How does an antibody grip a surface that mixes exposed backbone, small hydrophobic side chains and charged groups? This site on a nitroreductase from Mycobacteriales presents all three, along a strand and its neighbouring helices and loops. A binder has to fit the nonpolar patches while supplying hydrogen bonds to the polar atoms it shields from water.

Target sequence: MSIWQWYQRKVNERTVKRIRNKSGTMWGMDMVILRTKGRKSGRQRETPLSWFAHDNGWLVVASVGGKGNPDWYANLAAHPDSVTVERHGGQPVPVTPVVLTGPEREAAWDAVVSAQPRYAKYQKKATREYPLVKLVSA

Starting antibody Fv, with heavy-chain and light-chain variable domains: VH: EVQLVQSGAEVKKPGSSVKVSCKASGGTFSNYGISWVRQAPGQGLEWMGGIILTYGTTNYAQKFQGRVTITADESTSTAYMELSSLRSEDTAVYYCARSYGSSGYLDIWGQGTLVTVSS VL: NFMLTQPHSVSESPGKTVTISCTRSSGYIGYVGVYWYQQRPGSAPTTVIYRDSNRPSGVPDRFSGSIDSSSNSASLTISGLKTEDEADYYCQSYDILINSFVFGGGTKLTVL

Predicted starting complex, target first:
């Protein structure tokens, strides 16, 4: 584990505690705690994410860091049955992840940009199209 | 309606290179990916690699790494695939296909370009 | 890396229903999903199903797709078979770890 990975993990832990215990919003964005099972390690991982409402589920954007895809994106692929979302003041909810593509992604992306216009600017500066993942409760 | 129009059939000698073009007609490549897929006679579809036009980012199948180069000219809405060090087993129909978004499915296919490698 | 396995051939009579399977060897098939292409002899492939069960404009509703999570497989179902449905059918998915498209080996459908 690099020093940067250790630092990122500590920031995530602090942010998760704030979301769980204090506020469901940070930096003007609605936040959830995504719990995944590590692809390689099999250990539980909690990642704070901004989220967007979409039909009967949550949309999350794989935009963190601006370099390759974040670890939680790969963790969802490896262990889709071990995924929960938790809002401030709520219980963890089991969810099934689905990567949106094609026309459905296009419509969902428009909804994300409408809610938070800064995501259009982020995407314009990126070196890749950010994956858009829908989390669907049972 | 967007169509992908590919360059014509080619006959090549072993050890040479081939460069196939793929031009969008009735639209543009902007905000799409272009993939190259080949099909040897009587065989299935084999993905070779692709380019994401907005970012210029390329990915190649491991089998073709070092032999394939994929480029695009956004100003002419044309993508190119160059395969070097040709062998007889590279004889195939080469398709370009537009990927809707950066991943997902290939929604529009070119007509195919037959490349024959023979001595 | 994963593979998509299809039967080599299937056949059925006009008016009947056929199902073509596509099994993913590792990793969850439903995360990115599965896409289906039809290729008639001498022609380029065309998309008949995108993202598991969706039909592009112009594809007859007798073509349907599904996912079975327990077997980690996708299915293409063609009801009311017509002689024009005789073609090769390929499933395709995407490997998010290496950013690579993955095709199944293809299935020859014969309408007898």
């Amino acid at each position: 584990m690099s020093i940067w990975q250790w630092y990122q993990r500590k920031v995530n832990e602090r942010t998760v505690k704030r979301i769980r215990n204090k506020s469901g919003t940070m930096w003007g964005m609605d936040m959830v705690i995504l719990r995944t099972k590590g692809r390689k390690s099999g250990r539980q991982r909690e990642t704070p994410l901004s989220w967007f409402a979409h039909d009967n589920g949550w949309l999350v954007v794989a935009s963190v860091g601006g370099k390759g895809n974040p670890d939680w994106y790969a963790n969802l692929a490896a262990h889709p049955d071990s995924v929960t979302v938790e809002r401030h003041g709520g219980q963890p909810v089991p969810v099934t992840p689905v990567v949106l593509t094609g026309p459905e992604r296009e419509a969902a992306w428009d909804a994300v940009v409408s809610a938070q216009p800064r995501y259009a600017k982020y995407q314009k500066k990126a070196t890749r199209e950010y994956p858009l993942v829908k989390l669907v409760s049972a | 309606e967007v169509q992908l129009v590919q360059s014509g059939a080619e006959v090549k000698k072993p050890g040479s290179s081939v460069k196939v073009s793929c031009k969008a007609s009735g639209g543009t490549f902007s905000n799409y990916g272009i993939s190259w897929v080949r099909q040897a006679p009587g065989q299935g579809l084999e993905w070779m690699g692709g380019i994401i036009l907005t970012y210029g980012t390329t990915n190649y199948a491991q089998k073709f790494q070092g032999r394939v180069t994929i480029t695009a000219d956004e100003s002419t809405s044309t993508a190119y695939m160059e395969l070097s060090s040709l062998r007889s087993e590279d004889t195939a129909v080469y398709y370009c296909a537009r990927s809707y978004g950066s991943s997902g499915y290939l929604d529009i296919w070119g007509q195919g370009t037959l490349v024959t490698v023979s001595s | 890396n994963f593979m998509l396995t299809q039967p080599h051939s299937v056949s059925e009579s006009p008016g009947k229903t056929v199902t073509i399977s596509c099994t993913r060897s590792s990793g969850y098939i439903g995360y990115v999903g599965v896409y289906w292409y039809q290729q008639r002899p001498g022609s380029a492939p065309t998309t008949v199903i995108y993202r598991d069960s969706n039909r592009p404009s112009g594809v007859p509703d007798r073509f349907s797709g599904s996912i079975d999570s327990s077997s980690n497989s996708a299915s293409l179902t063609i009801s009311g078979l017509k002689t024009e449905d005789e073609a090769d059918y390929y499933c395709q998915s995407y490997d998010i770890l290496i950013n690579s498209f993955v095709f199944g080996g293809g299935t020859k459908l014969t309408v007898l």

All structures and changes in binding here come from computation, not measurement. Residues are numbered sequentially along each chain. Each design adds a mutation to the baseline, the best design so far, which at first is the starting Fv.

Light-chain Ile96, in CDR-L3, rests against target Tyr73 and Ala77. Should I96M be considered a gain-of-binding variant?

Prediction: No, it is expected to lose a great deal of binding. The complex cannot be modelled reliably, so methionine's contacts are unknown. A compact, branched side chain probably fits this target helix better than a long, flexible one. Ile96 stays.

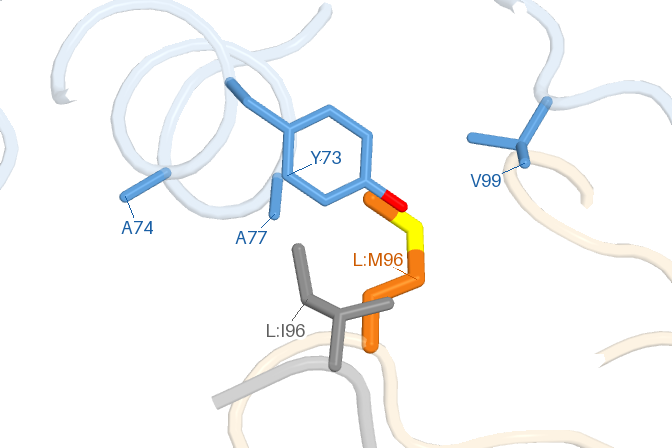
Light-chain I96M beside target Tyr73, Ala74, Ala77 and Val99, with the old side chain gray, the new one orange and target residues blue. Only one of the repeated predictions is pictured each time, with dashes for its possible hydrogen bonds; the text counts only contacts that most of the models share.

Heavy-chain Gly101, in CDR-H3, only grazes target Glu129. In your view, does G101L leave the target bound more firmly than the baseline does?

Prediction: No, less firmly in the calculation, and the mutation is dropped. No dependable pose emerges. Leucine may crowd the loop, or bring hydrocarbon close to a carboxylate that prefers water.

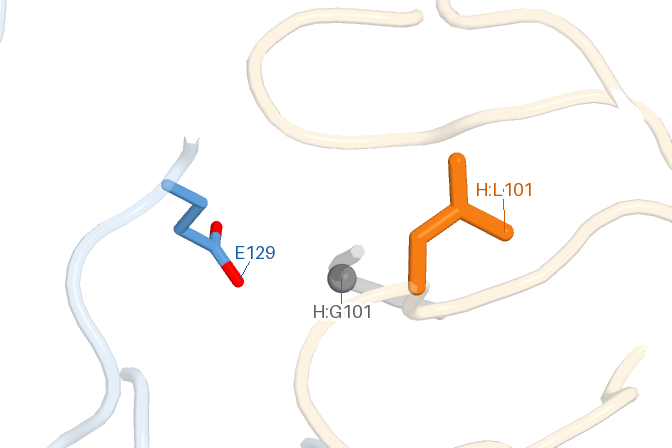
Heavy-chain G101L, laid onto the baseline's pose, near target Glu129.

Heavy-chain G101Y replaces the same glycine at the edge of target Glu129 with an aromatic ring bearing a hydroxyl. Does it leave binding unchanged?

Prediction: No, computed binding goes down, and glycine is kept. The placement is again uncertain. Tyrosine could in principle hydrogen-bond to glutamate, so a loss shared with leucine suggests a problem of space or backbone shape.

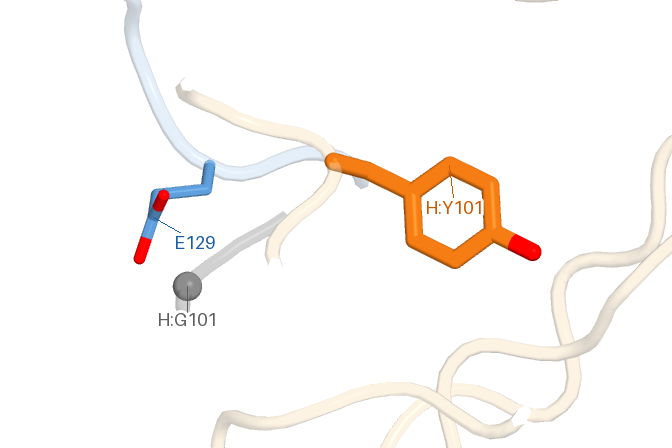
Heavy-chain G101Y, superimposed on the baseline's pose, with target Glu129.

Farther along CDR-H3, heavy-chain Gly104 brushes target Thr101. Will the target be bound less tightly after G104T?

Prediction: Yes, it is expected to be bound far less tightly, so the baseline stands. There is no trustworthy structure to inspect. Threonine branches right beside the backbone and may prevent a turn that glycine makes easily.

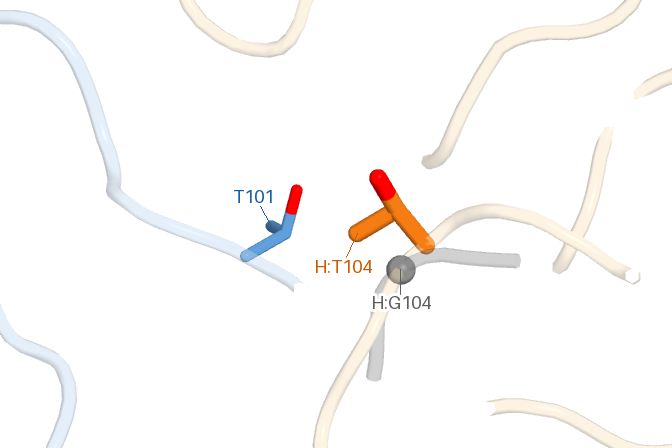
Heavy-chain G104T with target Thr101.

Heavy-chain Tyr105, also in CDR-H3, makes only glancing contact with target Gly102 and Pro103. Can you tell whether Y105H leaves the antibody binding better or worse than the baseline?

Prediction: Neither; modelled binding looks about equal. Histidine makes no consistent contact with the target, and the tyrosine probably has little to lose at the interface. With nothing gained, the baseline keeps Tyr105.

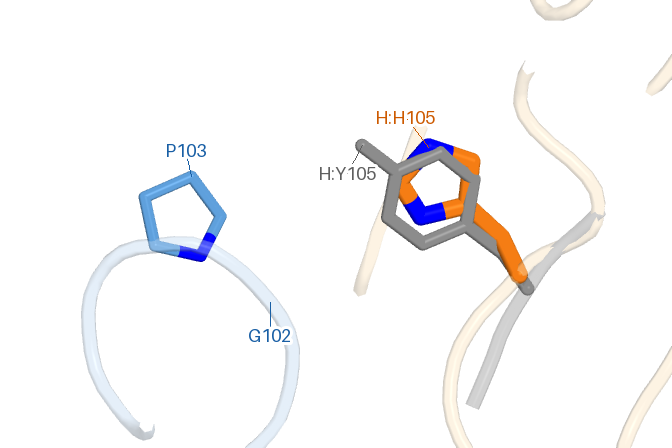
Heavy-chain Y105H with target Gly102 and Pro103.

Heavy-chain G101M puts a flexible, unbranched side chain on the CDR-H3 glycine that skims target Glu129. Should it be considered a gain-of-binding variant?

Prediction: No, it is computed to lose binding and is set aside. Its pose is unresolved. Branched, aromatic and flexible replacements all fall behind, which suggests that this position depends on glycine's small size or backbone freedom.

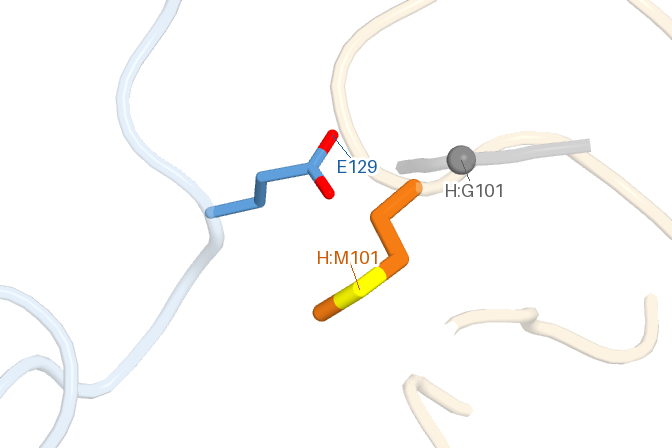
Heavy-chain G101M with target Glu129.

Light-chain Arg51, in CDR-L2, donates a hydrogen bond to the backbone of target Val99. I'm curious what you think: does R51K leave the target held more firmly than the baseline does?

Prediction: No, the predicted hold is less firm, and arginine remains. Lysine's contacts cannot be assigned with confidence. It preserves the positive charge, so the loss may reflect arginine's longer reach and its flat array of hydrogen-bond donors.

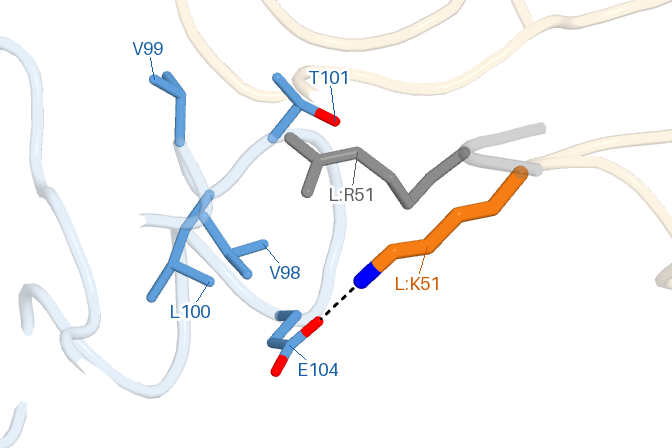
Light-chain R51K with target Val98, Val99, Leu100, Thr101 and Glu104.

Light-chain Val32, in CDR-L1, lies against target Val99. V32T exchanges one of its methyl groups for a hydroxyl. Does this leave binding unchanged?

Prediction: No, modelled binding goes up, and V32T joins the baseline. Threonine has nearly the same shape and still lies against Val99, so the contacts do not explain the gain. The hydroxyl may simply suit a partly solvated position.

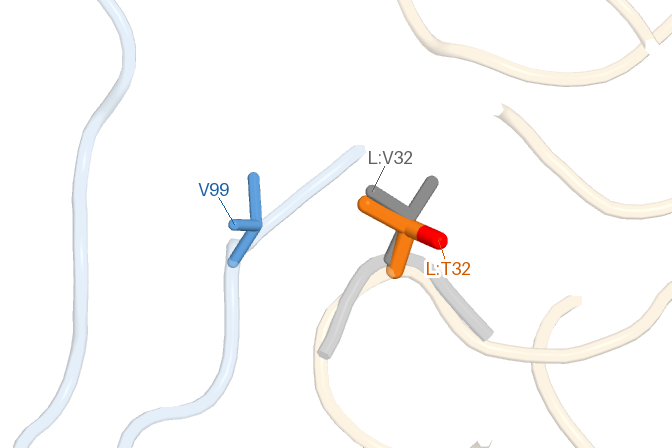
Light-chain V32T with target Val99.

In this baseline, heavy-chain Tyr100 of CDR-H3 covers target Gly102 and Pro103. Will the target be bound less tightly after Y100L?

Prediction: Yes, much less tightly according to the computation, and Tyr100 is retained. The design settles into no convincing pose. Glycine and proline offer a shallow surface well suited to an aromatic face, which leucine probably cannot reproduce.

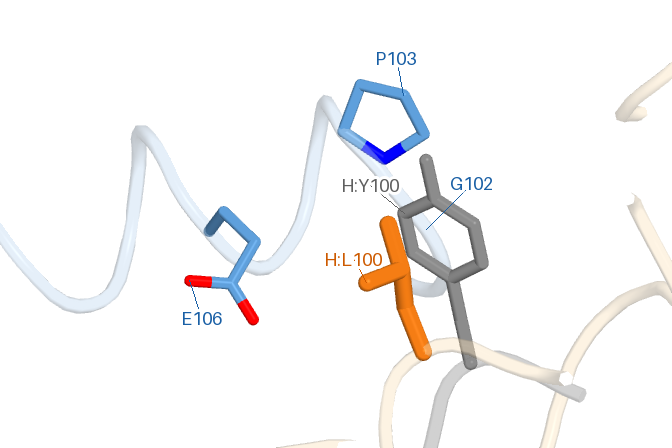
Heavy-chain Y100L with target Gly102, Pro103 and Glu106.

Light-chain Tyr28, in CDR-L1, leans on target Pro80 and Thr96. Does Y28S leave the antibody binding better or worse than the baseline?

Prediction: Worse, by a large computed margin, so tyrosine stays. Although the new contacts are uncertain, serine keeps a hydroxyl while giving up the ring and its reach. Lost packing against the proline is a likely cost.

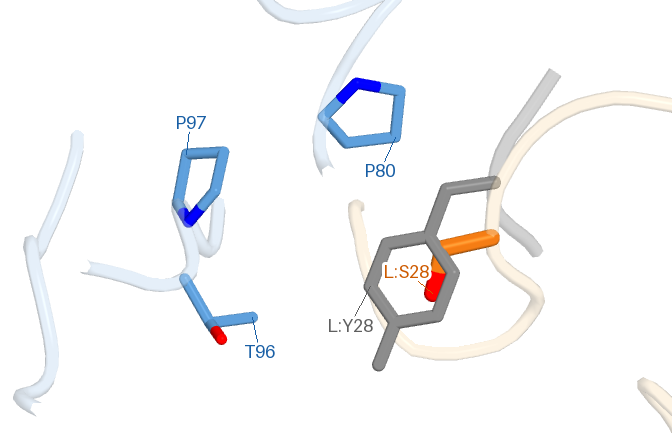
Light-chain Y28S with target Pro80, Thr96 and Pro97.

Nearby in CDR-L1, light-chain Gly30 just reaches target Val98. Should G30L count as a gain-of-binding variant?

Prediction: No, predicted binding falls sharply, and the mutation is not kept. No reliable arrangement of the complex emerges. A nearby valine might seem to invite a hydrophobic partner, but the loop may need glycine to adopt its shape.

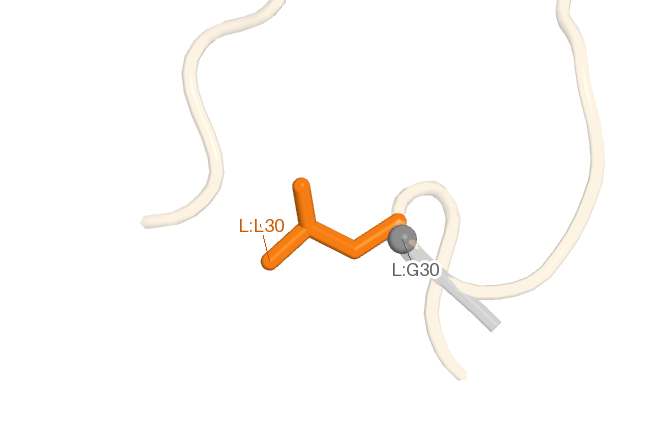
Light-chain G30L, with no target residue close enough to be drawn.

Heavy-chain Ser103, in CDR-H3, lightly touches target Thr101. I would appreciate your insight: does S103F leave the target bound more firmly than the baseline does?

Prediction: Yes, more firmly as modelled, and S103F is carried forward with light-chain V32T. Phenylalanine nestles against target Thr101 and Pro131. Its ring probably covers surface that serine is too small to reach, turning a marginal contact into useful packing.

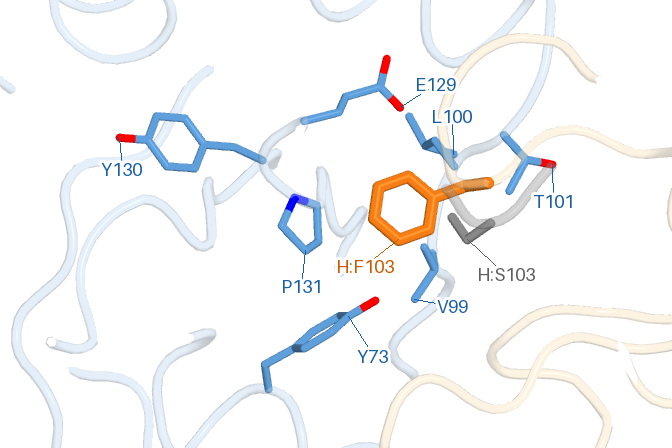
Heavy-chain S103F with target residues including Val99, Thr101, Glu129 and Pro131.

Light-chain Tyr31, in CDR-L1, sits among target Tyr73, Leu76, Ala77, Pro97, Val98 and Val99. It hydrogen-bonds to the backbone of Tyr73, and its own backbone pairs with that of Val99. Does Y31L leave binding unchanged?

Prediction: No, binding is expected to go up, and Y31L enters the baseline. Leucine keeps the backbone pairing and the packing against Ala77, Pro97 and Val99, but gives up tyrosine's other contacts. Elsewhere, heavy-chain Phe103 trades target Pro131 for Val99, light-chain Leu97 gains contact with target Ala77, and light-chain Tyr28 loses a backbone hydrogen bond to that alanine. The smaller side chain may let the surrounding loops settle more comfortably, though the contacts alone do not establish why the trade pays.

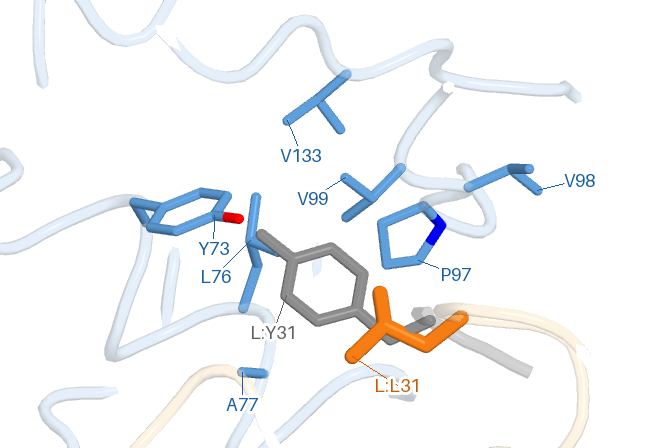
Light-chain Y31L with target residues including Tyr73, Leu76, Ala77, Pro97 and Val99.

Light-chain Arg51 still hydrogen-bonds from CDR-L2 to the backbone of target Val99. Will the target be bound less tightly after R51M?

Prediction: Yes, less tightly in the model, so arginine is kept. Methionine only skirts target Val98, Val99, Thr101 and Glu104, and its side chain cannot donate the hydrogen bond. Taken with lysine, this suggests that neither charge nor a long side chain alone replaces the guanidinium group.

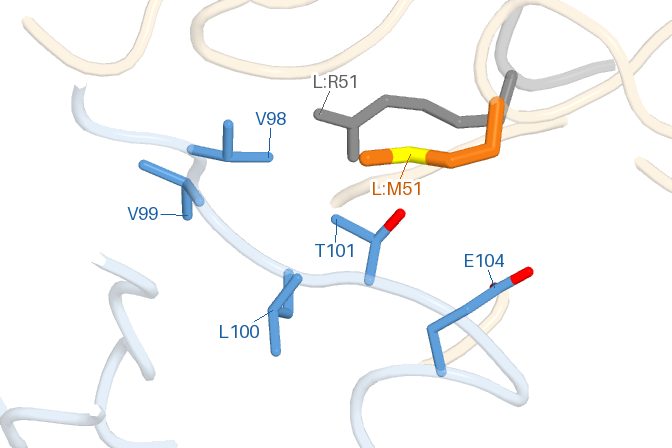
Light-chain R51M with target Val98, Val99, Leu100, Thr101 and Glu104.

Heavy-chain Phe103 now presses against target Val99 and Thr101, and its backbone hydrogen-bonds to Thr101. Can you tell whether F103H leaves binding better or worse than the baseline?

Prediction: Neither; computed binding is about equal, and phenylalanine stays. Histidine retains the packing against Val99, though not the interactions with Thr101. A flat ring seems to be enough here, even a smaller and more polar one.

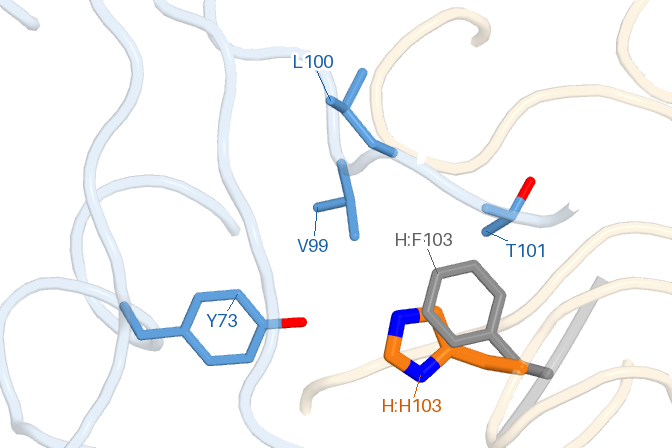
Heavy-chain F103H with target Tyr73, Val99, Leu100 and Thr101.

Light-chain G30D places a short, acidic side chain on the CDR-L1 glycine that grazes target Val98. Should it be considered a gain-of-binding variant?

Prediction: No, the expected loss of binding is large, and glycine remains. The pose is too uncertain to interpret. Since aspartate and leucine both fare so poorly, limited room or backbone strain is a likelier cause than polarity.

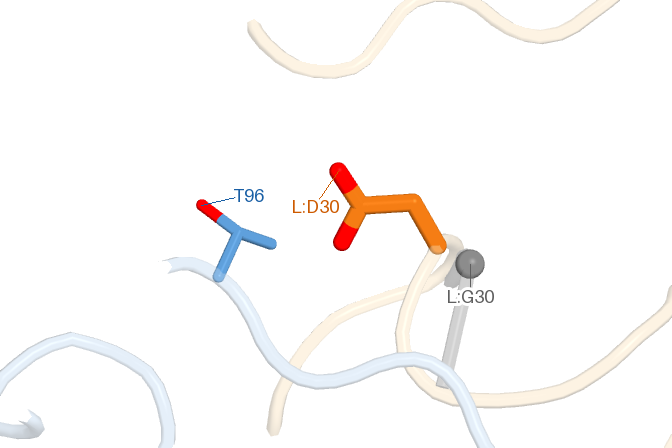
Light-chain G30D, laid onto the baseline's pose, with target Thr96.

The best design overall combines light-chain V32T and Y31L with heavy-chain S103F. It is predicted to bind far better than the starting Fv, and its interface is modelled with confidence.

Final sequence: VH: EVQLVQSGAEVKKPGSSVKVSCKASGGTFSNYGISWVRQAPGQGLEWMGGIILTYGTTNYAQKFQGRVTITADESTSTAYMELSSLRSEDTAVYYCARSYGSFGYLDIWGQGTLVTVSS VL: NFMLTQPHSVSESPGKTVTISCTRSSGYIGLTGVYWYQQRPGSAPTTVIYRDSNRPSGVPDRFSGSIDSSSNSASLTISGLKTEDEADYYCQSYDILINSFVFGGGTKLTVL

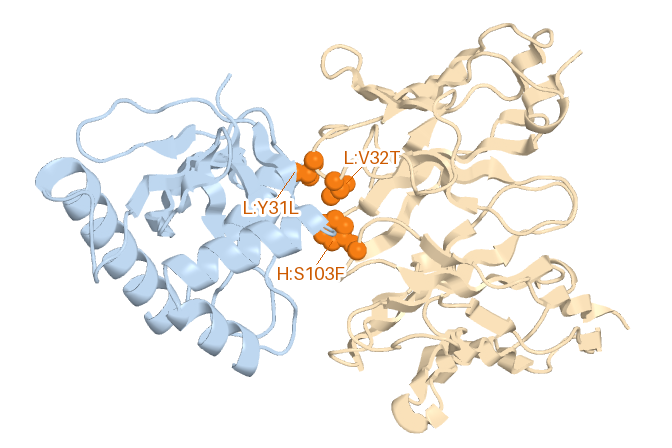
The whole final complex, with the target pale blue, the binder pale orange and the side chains that differ from the start as orange spheres.

The predictions favor a binder organized around the target strand at Val99. Light-chain residue 31 pairs backbone to backbone with that valine, and light-chain Arg51 donates a hydrogen bond to its backbone. For packing there, leucine is preferred to tyrosine at light-chain 31 and threonine to valine at light-chain 32, while heavy-chain 103 benefits from a ring, either phenylalanine or histidine.

Around that centre, they favor aromatic faces on the target's prolines, with heavy-chain Tyr100 on Pro103 and light-chain Tyr28 on Pro80, and branched light-chain Ile96 against target Tyr73 and Ala77. Heavy-chain Tyr55 and Ser102 hydrogen-bond to target Gln123 and Glu129 respectively, and light-chain Leu97 meets target Arg39, Ala74 and Ala77, although no mutation tests these positions.

The predictions argue against removing the rings that cover the prolines, putting methionine at light-chain 96, or replacing light-chain Arg51 with lysine or methionine. They also favor keeping glycine at heavy-chain 101 and 104 and light-chain 30, where every side chain tried lowers predicted binding even though the glycines themselves scarcely meet the target.